# Editing a nanobody against a DUF433 protein

Target sequence: MESFDRITLEPGKMGGRPCIRGMRVTVGMIVAQIGAGHSVDDVLADFPYLEREDVMQALRYAAWRADEREVVLAGE

Starting nanobody: EVQLVESGGGVVQPGGSLRLSCVASRIISEDFVLAWYRQTPGNQRDWLATIIGYDETYYADSVKGRFTVSRDNAKNTVYLQMNSLRPEDTALYYCRDILQRYWGQGTLVTVSS

Structure prediction before any mutation:
């Protein structure tokens, strides 16, 4: 079972978009760089304050959301 | 087309201060990620500092406490305030729009007595 312990959802931060560890780095920012053809190493060089697992979790989170048909939020 | 123009470089004595400017052609928003780099001849560009959105900042250890990045939204400008300058800070300084991967043309800083 995948865990997303590096993905944060804070109301009012980046419009509520999923971010990395409370930083204003969104999952979307990371995915867009990869989608443009840049490597994980390129992303880490551009965001030196990130760790490799941050990038990998962002990608897995995006994949999970892309397959989502109904959302069951934690704590419902 | 993102355009970035650096300015504010010059010659300064050790211990002095300079403020560099980076004027961006697009509206600076909370999605804007801008970083400062520097380069000496024959070497790769070294990351110095990043500002994300309005006020979230990160610094390389080599400049932490001496350099401060800030922004002026009305002027679409990001600043790099450099204090306590040392001869090893002599370099060509660049700003970069991280998400668009666009570089400015650079501004030269020389720290010498």

The target was a DUF433 domain-containing protein from Hyphomicrobiales, possibly just one domain of it. The site combined its helical residues Met29, Gln33 and Asp46 with loop residues including Met14, Arg17, Met23, Arg24, His38, Phe47, Pro48 and Tyr49. The nanobody reached it through its three CDR loops and the framework residue Trp47.

Every structure here was predicted, and every effect on binding was judged from those models rather than measured. A script chose the edits, and each candidate was built from and compared with the current lead, initially the starting nanobody. Edited residues always belong to the nanobody, which is numbered sequentially along its chain.

1. Glu56→Tyr in CDR2 with Arg96→Asn in CDR3 was predicted to be severely damaging. Glu56 had rested against the target's Met23 and Arg24 and hydrogen-bonded to the Arg24 backbone, while Arg96 formed a salt bridge with target Asp46. Both charges were removed, and no reliable binding arrangement emerged.

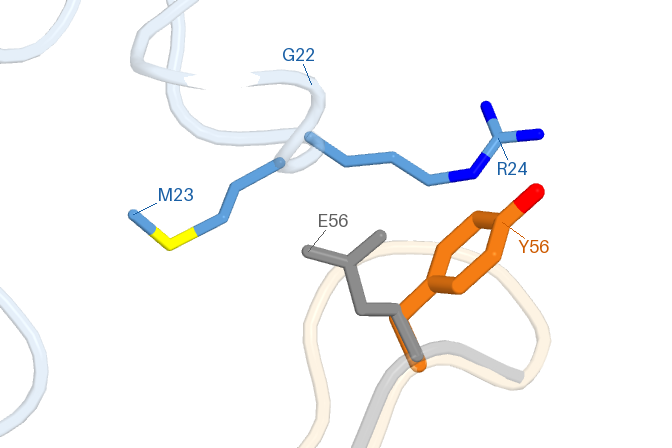
Glu56→Tyr overlaid on the earlier pose near target Gly22, Met23 and Arg24, with the old side chain gray, the new one orange and the target blue. The close-ups each come from a single predicted structure, whose polar contacts are dashed; some don't hold up in repeat predictions, and the text doesn't count them.

2. Asp31→Asn in CDR1, with Leu99→Ala and Arg101→Lys in CDR3, scored far below the current lead. Asp31 had paired with target Arg17, Leu99 had covered target Met29, and Arg101 had engaged target Gln33, His38 and Asp46. The model could not settle on a complex, and no single edit could be blamed.

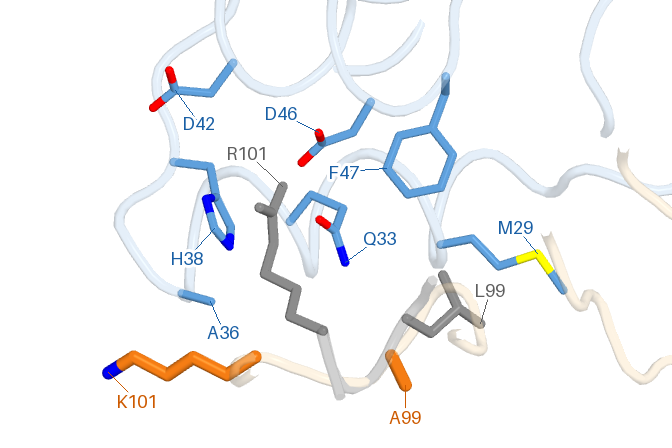
Arg101→Lys and Leu99→Ala near target Met29, Gln33, His38 and Asp46.

3. Asp31→Trp, Tyr58→Phe in CDR2 and Ile98→Met in CDR3 together underperformed in silico. Trp31 traded the salt bridge to target Arg17 for packing against that residue and Met14. Phe58 still lay against target Met23 and Tyr49, and Met98 touched target Asp46 as well as Phe47. The added packing may not have repaid the lost charge pair.

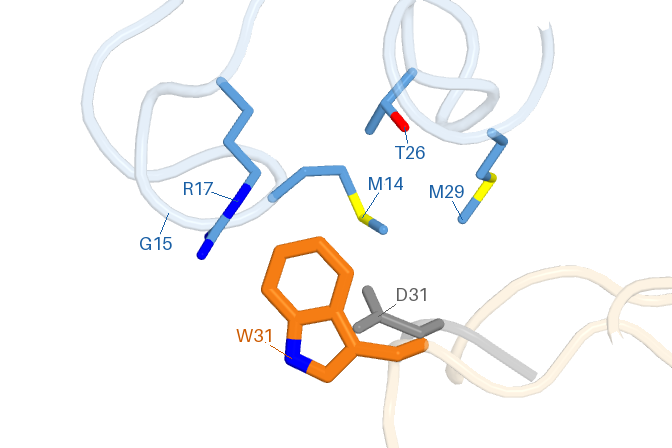
Asp31→Trp beside target Met14 and Arg17.

4. Val33→Leu in CDR1, Tyr58→Ser and Arg101→Phe were predicted to be highly damaging as a set, leaving no dependable pose. The edits enlarged a side chain touching target Met29, removed the ring against target Met23 and Tyr49, and replaced the positive partner of target Asp46 with a hydrophobic group. Any of these could have contributed.

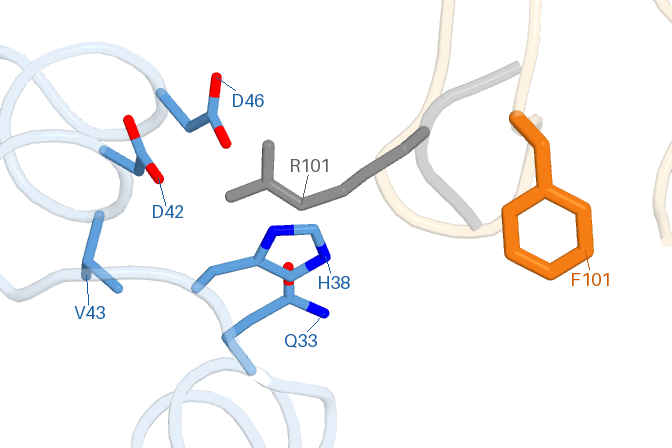
Arg101→Phe overlaid on the earlier pose near target Gln33, His38 and Asp46.

5. Tyr58→Phe alone was predicted to be advantageous and became the current lead. The ring kept its place against target Met23 and Tyr49, so the hydroxyl appeared dispensable on this largely nonpolar patch. Elsewhere, the nanobody's Glu30 gained a hydrogen bond to the backbone of target Met14. The result suggested that candidate 3 had suffered from its other edits.

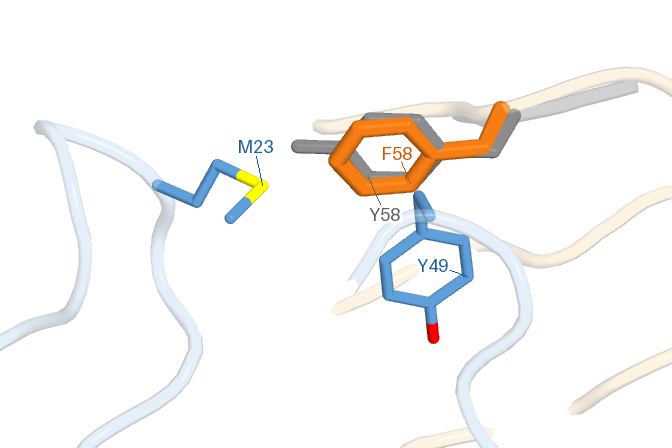
Tyr58→Phe against target Met23 and Tyr49.

6. Thr50→Arg in CDR2 underperformed badly in silico. The compact threonine had sat against target Tyr49, whereas the arginine variant could not be placed with confidence. A long, charged side chain probably did not fit there.

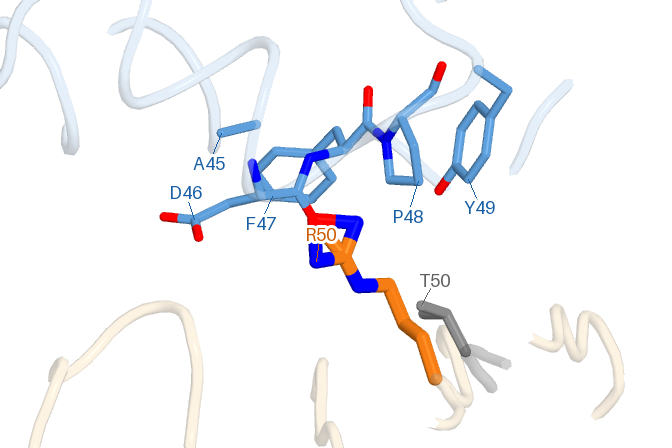
Thr50→Arg near target Asp46, Phe47, Pro48 and Tyr49.

7. Phe58→His was predicted to be tolerated, scoring about level with the current lead, which kept its phenylalanine. Histidine preserved the contacts with target Met23 and Tyr49. A flat ring seemed sufficient, even a more polar one.

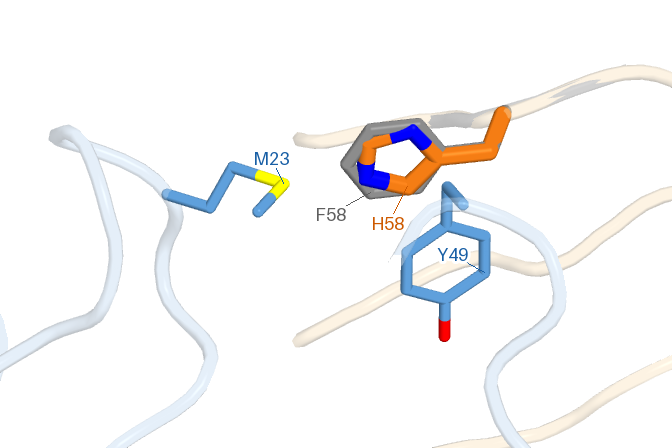
Phe58→His against target Met23 and Tyr49.

8. Ile52→Met in CDR2 with Arg96→Lys scored far below the current lead. Met52 kept isoleucine's contacts with target Arg24 and Tyr49 and added Val25, Lys96 still paired with target Asp46, and the nanobody's Asp31 now touched target Met29. The contacts did not explain the drop.

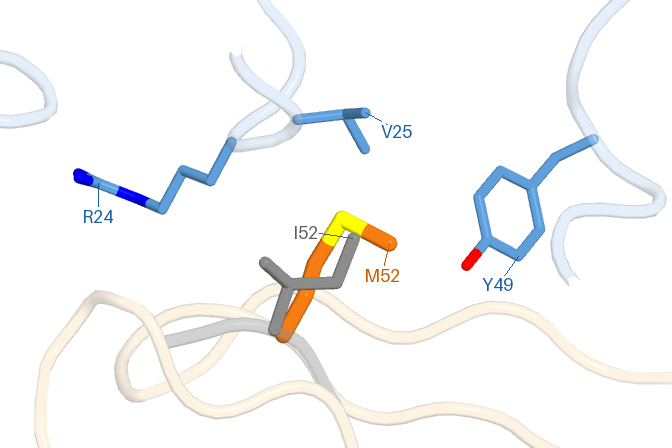
Ile52→Met beside target Arg24, Val25 and Tyr49.

9. For Phe58→Leu, the predicted damage was severe, and the complex had no trustworthy arrangement. Leucine is hydrophobic but branched and nonaromatic. Since tyrosine, phenylalanine and histidine had all served, target Met23 and Tyr49 apparently favored a flat ring over hydrophobicity alone.

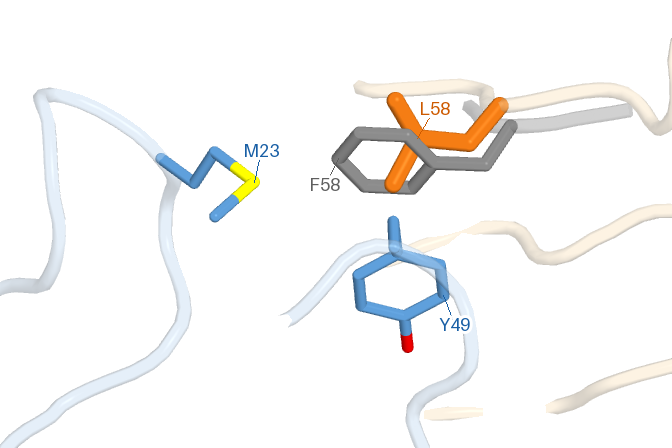
Phe58→Leu near target Met23 and Tyr49.

10. Glu56→Asp with Phe58→Trp underperformed by a wide margin in silico, with no convincing pose. The shorter aspartate may have missed the backbone of target Arg24, or tryptophan may have been too bulky beside target Met23 and Tyr49. The pairing left both explanations open.

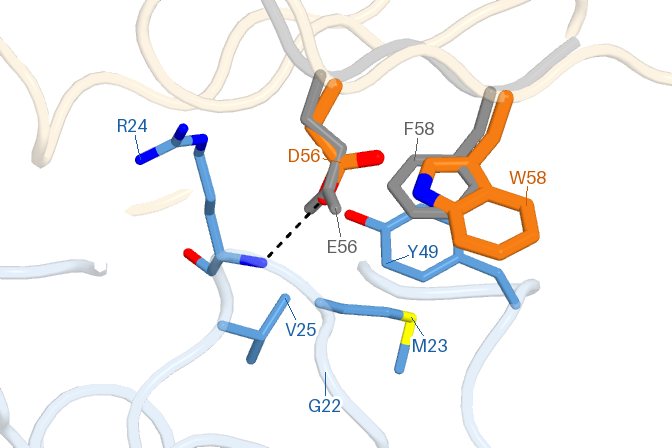
Glu56→Asp and Phe58→Trp near target Met23, Arg24 and Tyr49.

11. Leu99→Phe was predicted to be strongly damaging. Leucine had packed against target Met29 while its backbone hydrogen-bonded to target Gln33. With phenylalanine the placement became uncertain, perhaps because a larger, rigid ring could not fit that close to the helix.

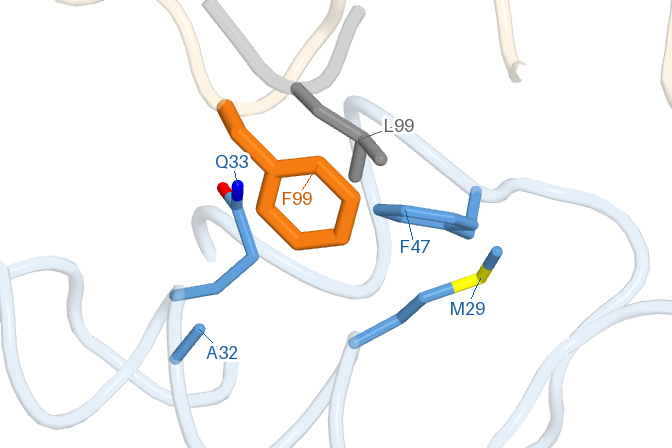
Leu99→Phe near target Met29, Gln33 and Phe47.

12. Arg96→His scored far below the current lead. The salt bridge to target Asp46 vanished and histidine found no steady partner, although the nanobody's Ile98 now touched Asp46. Shorter and mostly neutral, histidine probably lacked the reach and charge required.

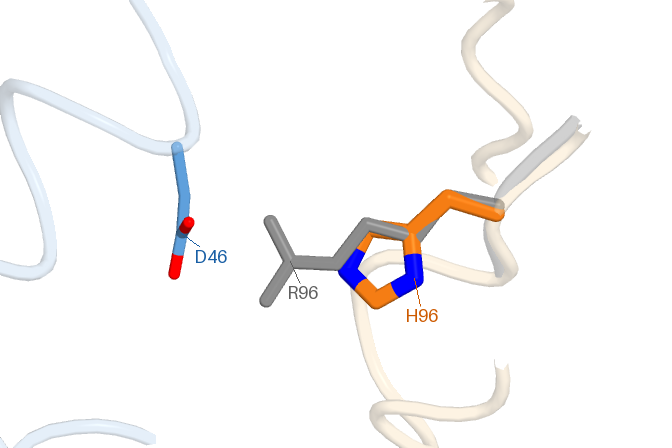
Arg96→His near target Asp46.

13. Asp31→Arg with Arg96→Tyr was predicted to be very damaging and gave no reliable complex. The first edit put a positive charge where aspartate had originally paired with target Arg17, and the second removed a partner of target Asp46. Repulsion and lost attraction may both have mattered.

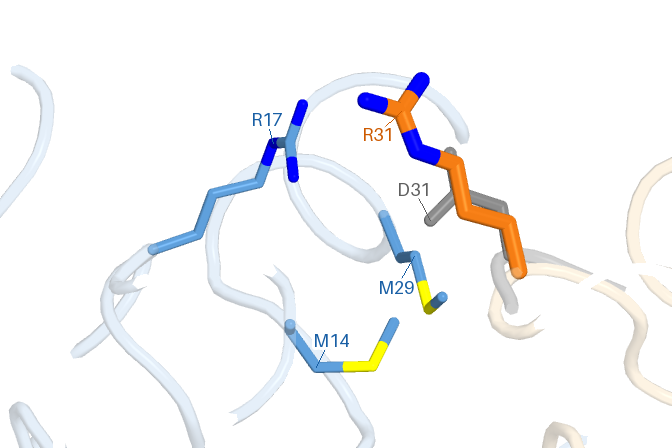
Asp31→Arg near target Met14, Arg17 and Met29.

14. Arg96→Asn, this time alone, underperformed heavily in silico. Asn96 lost the link to target Asp46 and made no stable contact, and a new salt bridge between the nanobody's Glu56 and target Arg24 did not compensate. This edit could have been enough to explain candidate 1.

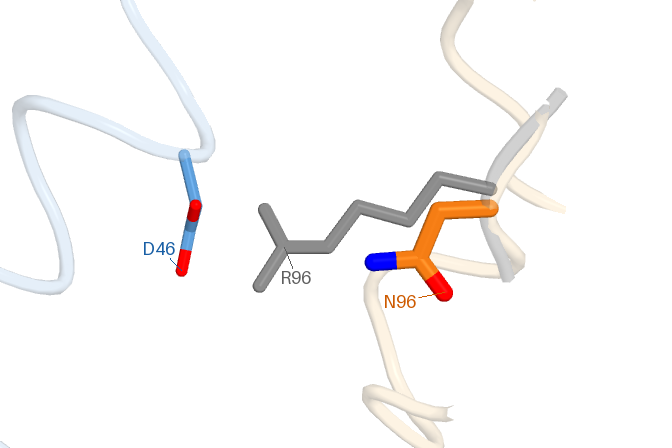
Arg96→Asn near target Asp46.

15. Asp55→Tyr in CDR2, Phe58→Val and Ile98→His scored far below the current lead. In that lead, Asp55 paired with target Arg24, Phe58 met target Met23 and Tyr49, and Ile98 leaned on target Phe47. The variant's pose was unresolved. Losing the ring at position 58 was one plausible cause, given the leucine result.

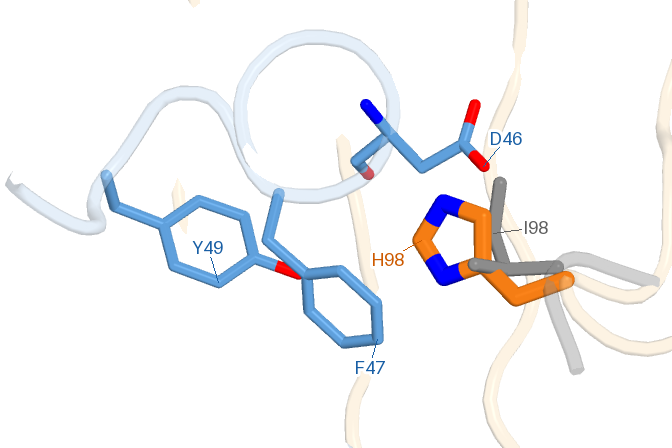
Ile98→His overlaid on the earlier pose near target Asp46, Phe47 and Tyr49.

16. Glu30→His in CDR1, Phe58→Glu and Leu99→Tyr were together predicted to be severely damaging, again without a credible pose. Glu30 had touched target Met14 and hydrogen-bonded to its backbone. The other edits echoed earlier losses by removing the ring beside target Tyr49 and adding one beside target Met29.

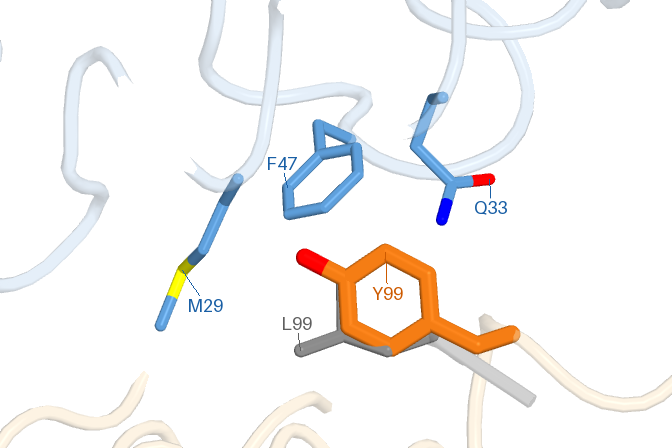
Leu99→Tyr overlaid on the earlier pose near target Met29, Gln33 and Phe47.

17. Ile28→Leu with Phe32→Ser, both in CDR1, outperformed the current lead in silico and replaced it. Neither position touched the target steadily before or after, and the nanobody's Glu30 lost its packing and hydrogen bond with target Met14. The contacts did not account for the gain, though a change in loop shape was possible.

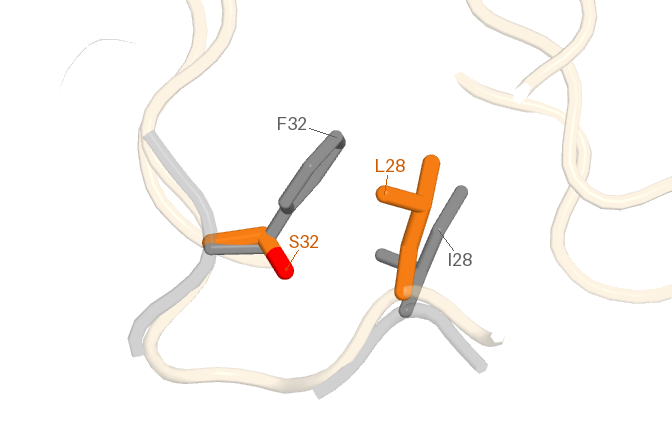
Ile28→Leu and Phe32→Ser, with no target residue close enough to be drawn.

18. Ser29→Gly in CDR1, Ile98→Glu and Arg101→Lys were predicted to be advantageous together and were carried forward. Position 29 made no steady target contact either way. Lys101 kept the hydrogen bond to target Gln33, the packing on His38 and the salt bridge to Asp46, but lost the hydrogen bond to His38. Glu98 gave up packing on target Phe47 and placed a like charge near Asp46, normally a liability. The nanobody's Arg96 and Lys101 may have offset that charge, but the improvement had no clear source.

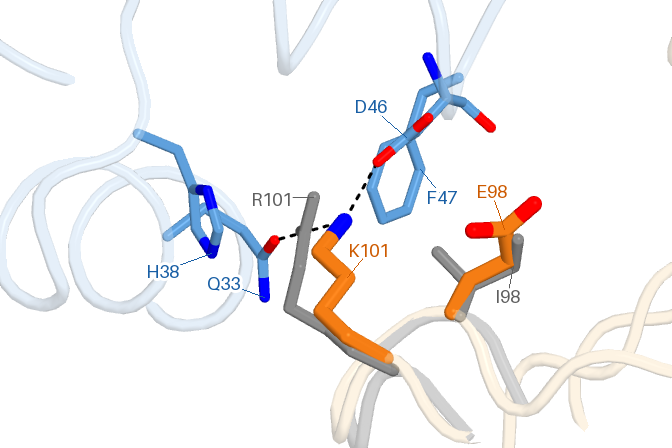
Arg101→Lys and Ile98→Glu near target Gln33, His38, Asp46 and Phe47.

Candidate 18 was the best design overall, with a confidently predicted interface, and it scored far above the starting nanobody. It carried Ile28→Leu, Ser29→Gly, Phe32→Ser, Tyr58→Phe, Ile98→Glu and Arg101→Lys.

Final nanobody: EVQLVESGGGVVQPGGSLRLSCVASRILGEDSVLAWYRQTPGNQRDWLATIIGYDETFYADSVKGRFTVSRDNAKNTVYLQMNSLRPEDTALYYCRDELQKYWGQGTLVTVSS

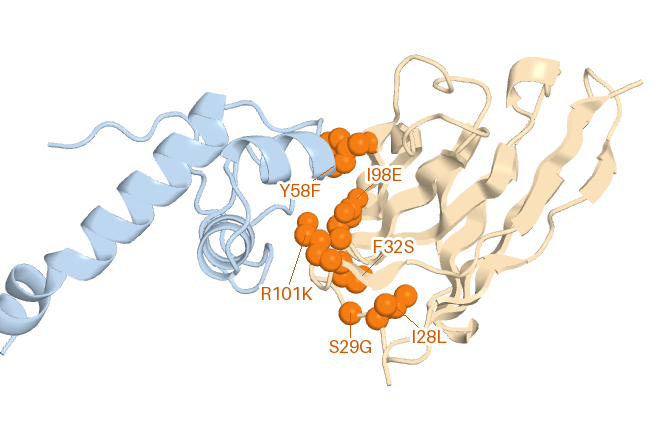
The final complex, with the target pale blue, the nanobody pale orange and the side chains that differ from the start as orange spheres.

For this target, the predictions favored positive partners for its Asp46: arginine at nanobody position 96, and lysine or arginine at 101. Against target Met23 and Tyr49 they favored a single aromatic ring at 58, with phenylalanine and histidine about equal. They also favored leucine at 99, which finally touched both Met29 and Phe47 on the target, and the compact threonine at 50.

The final model also kept the nanobody's Glu30 against target Met14 and Arg17, Val33 against Met29, Trp47 against Pro48 and Tyr49, and Ile52 and Glu56 against Arg24, though none of these was edited alone. The predictions argued most clearly against histidine or asparagine at 96, leucine at 58, phenylalanine at 99 and arginine at 50. The CDR1 changes and Glu98 were favored only within groups of edits, so neither amounted to a rule.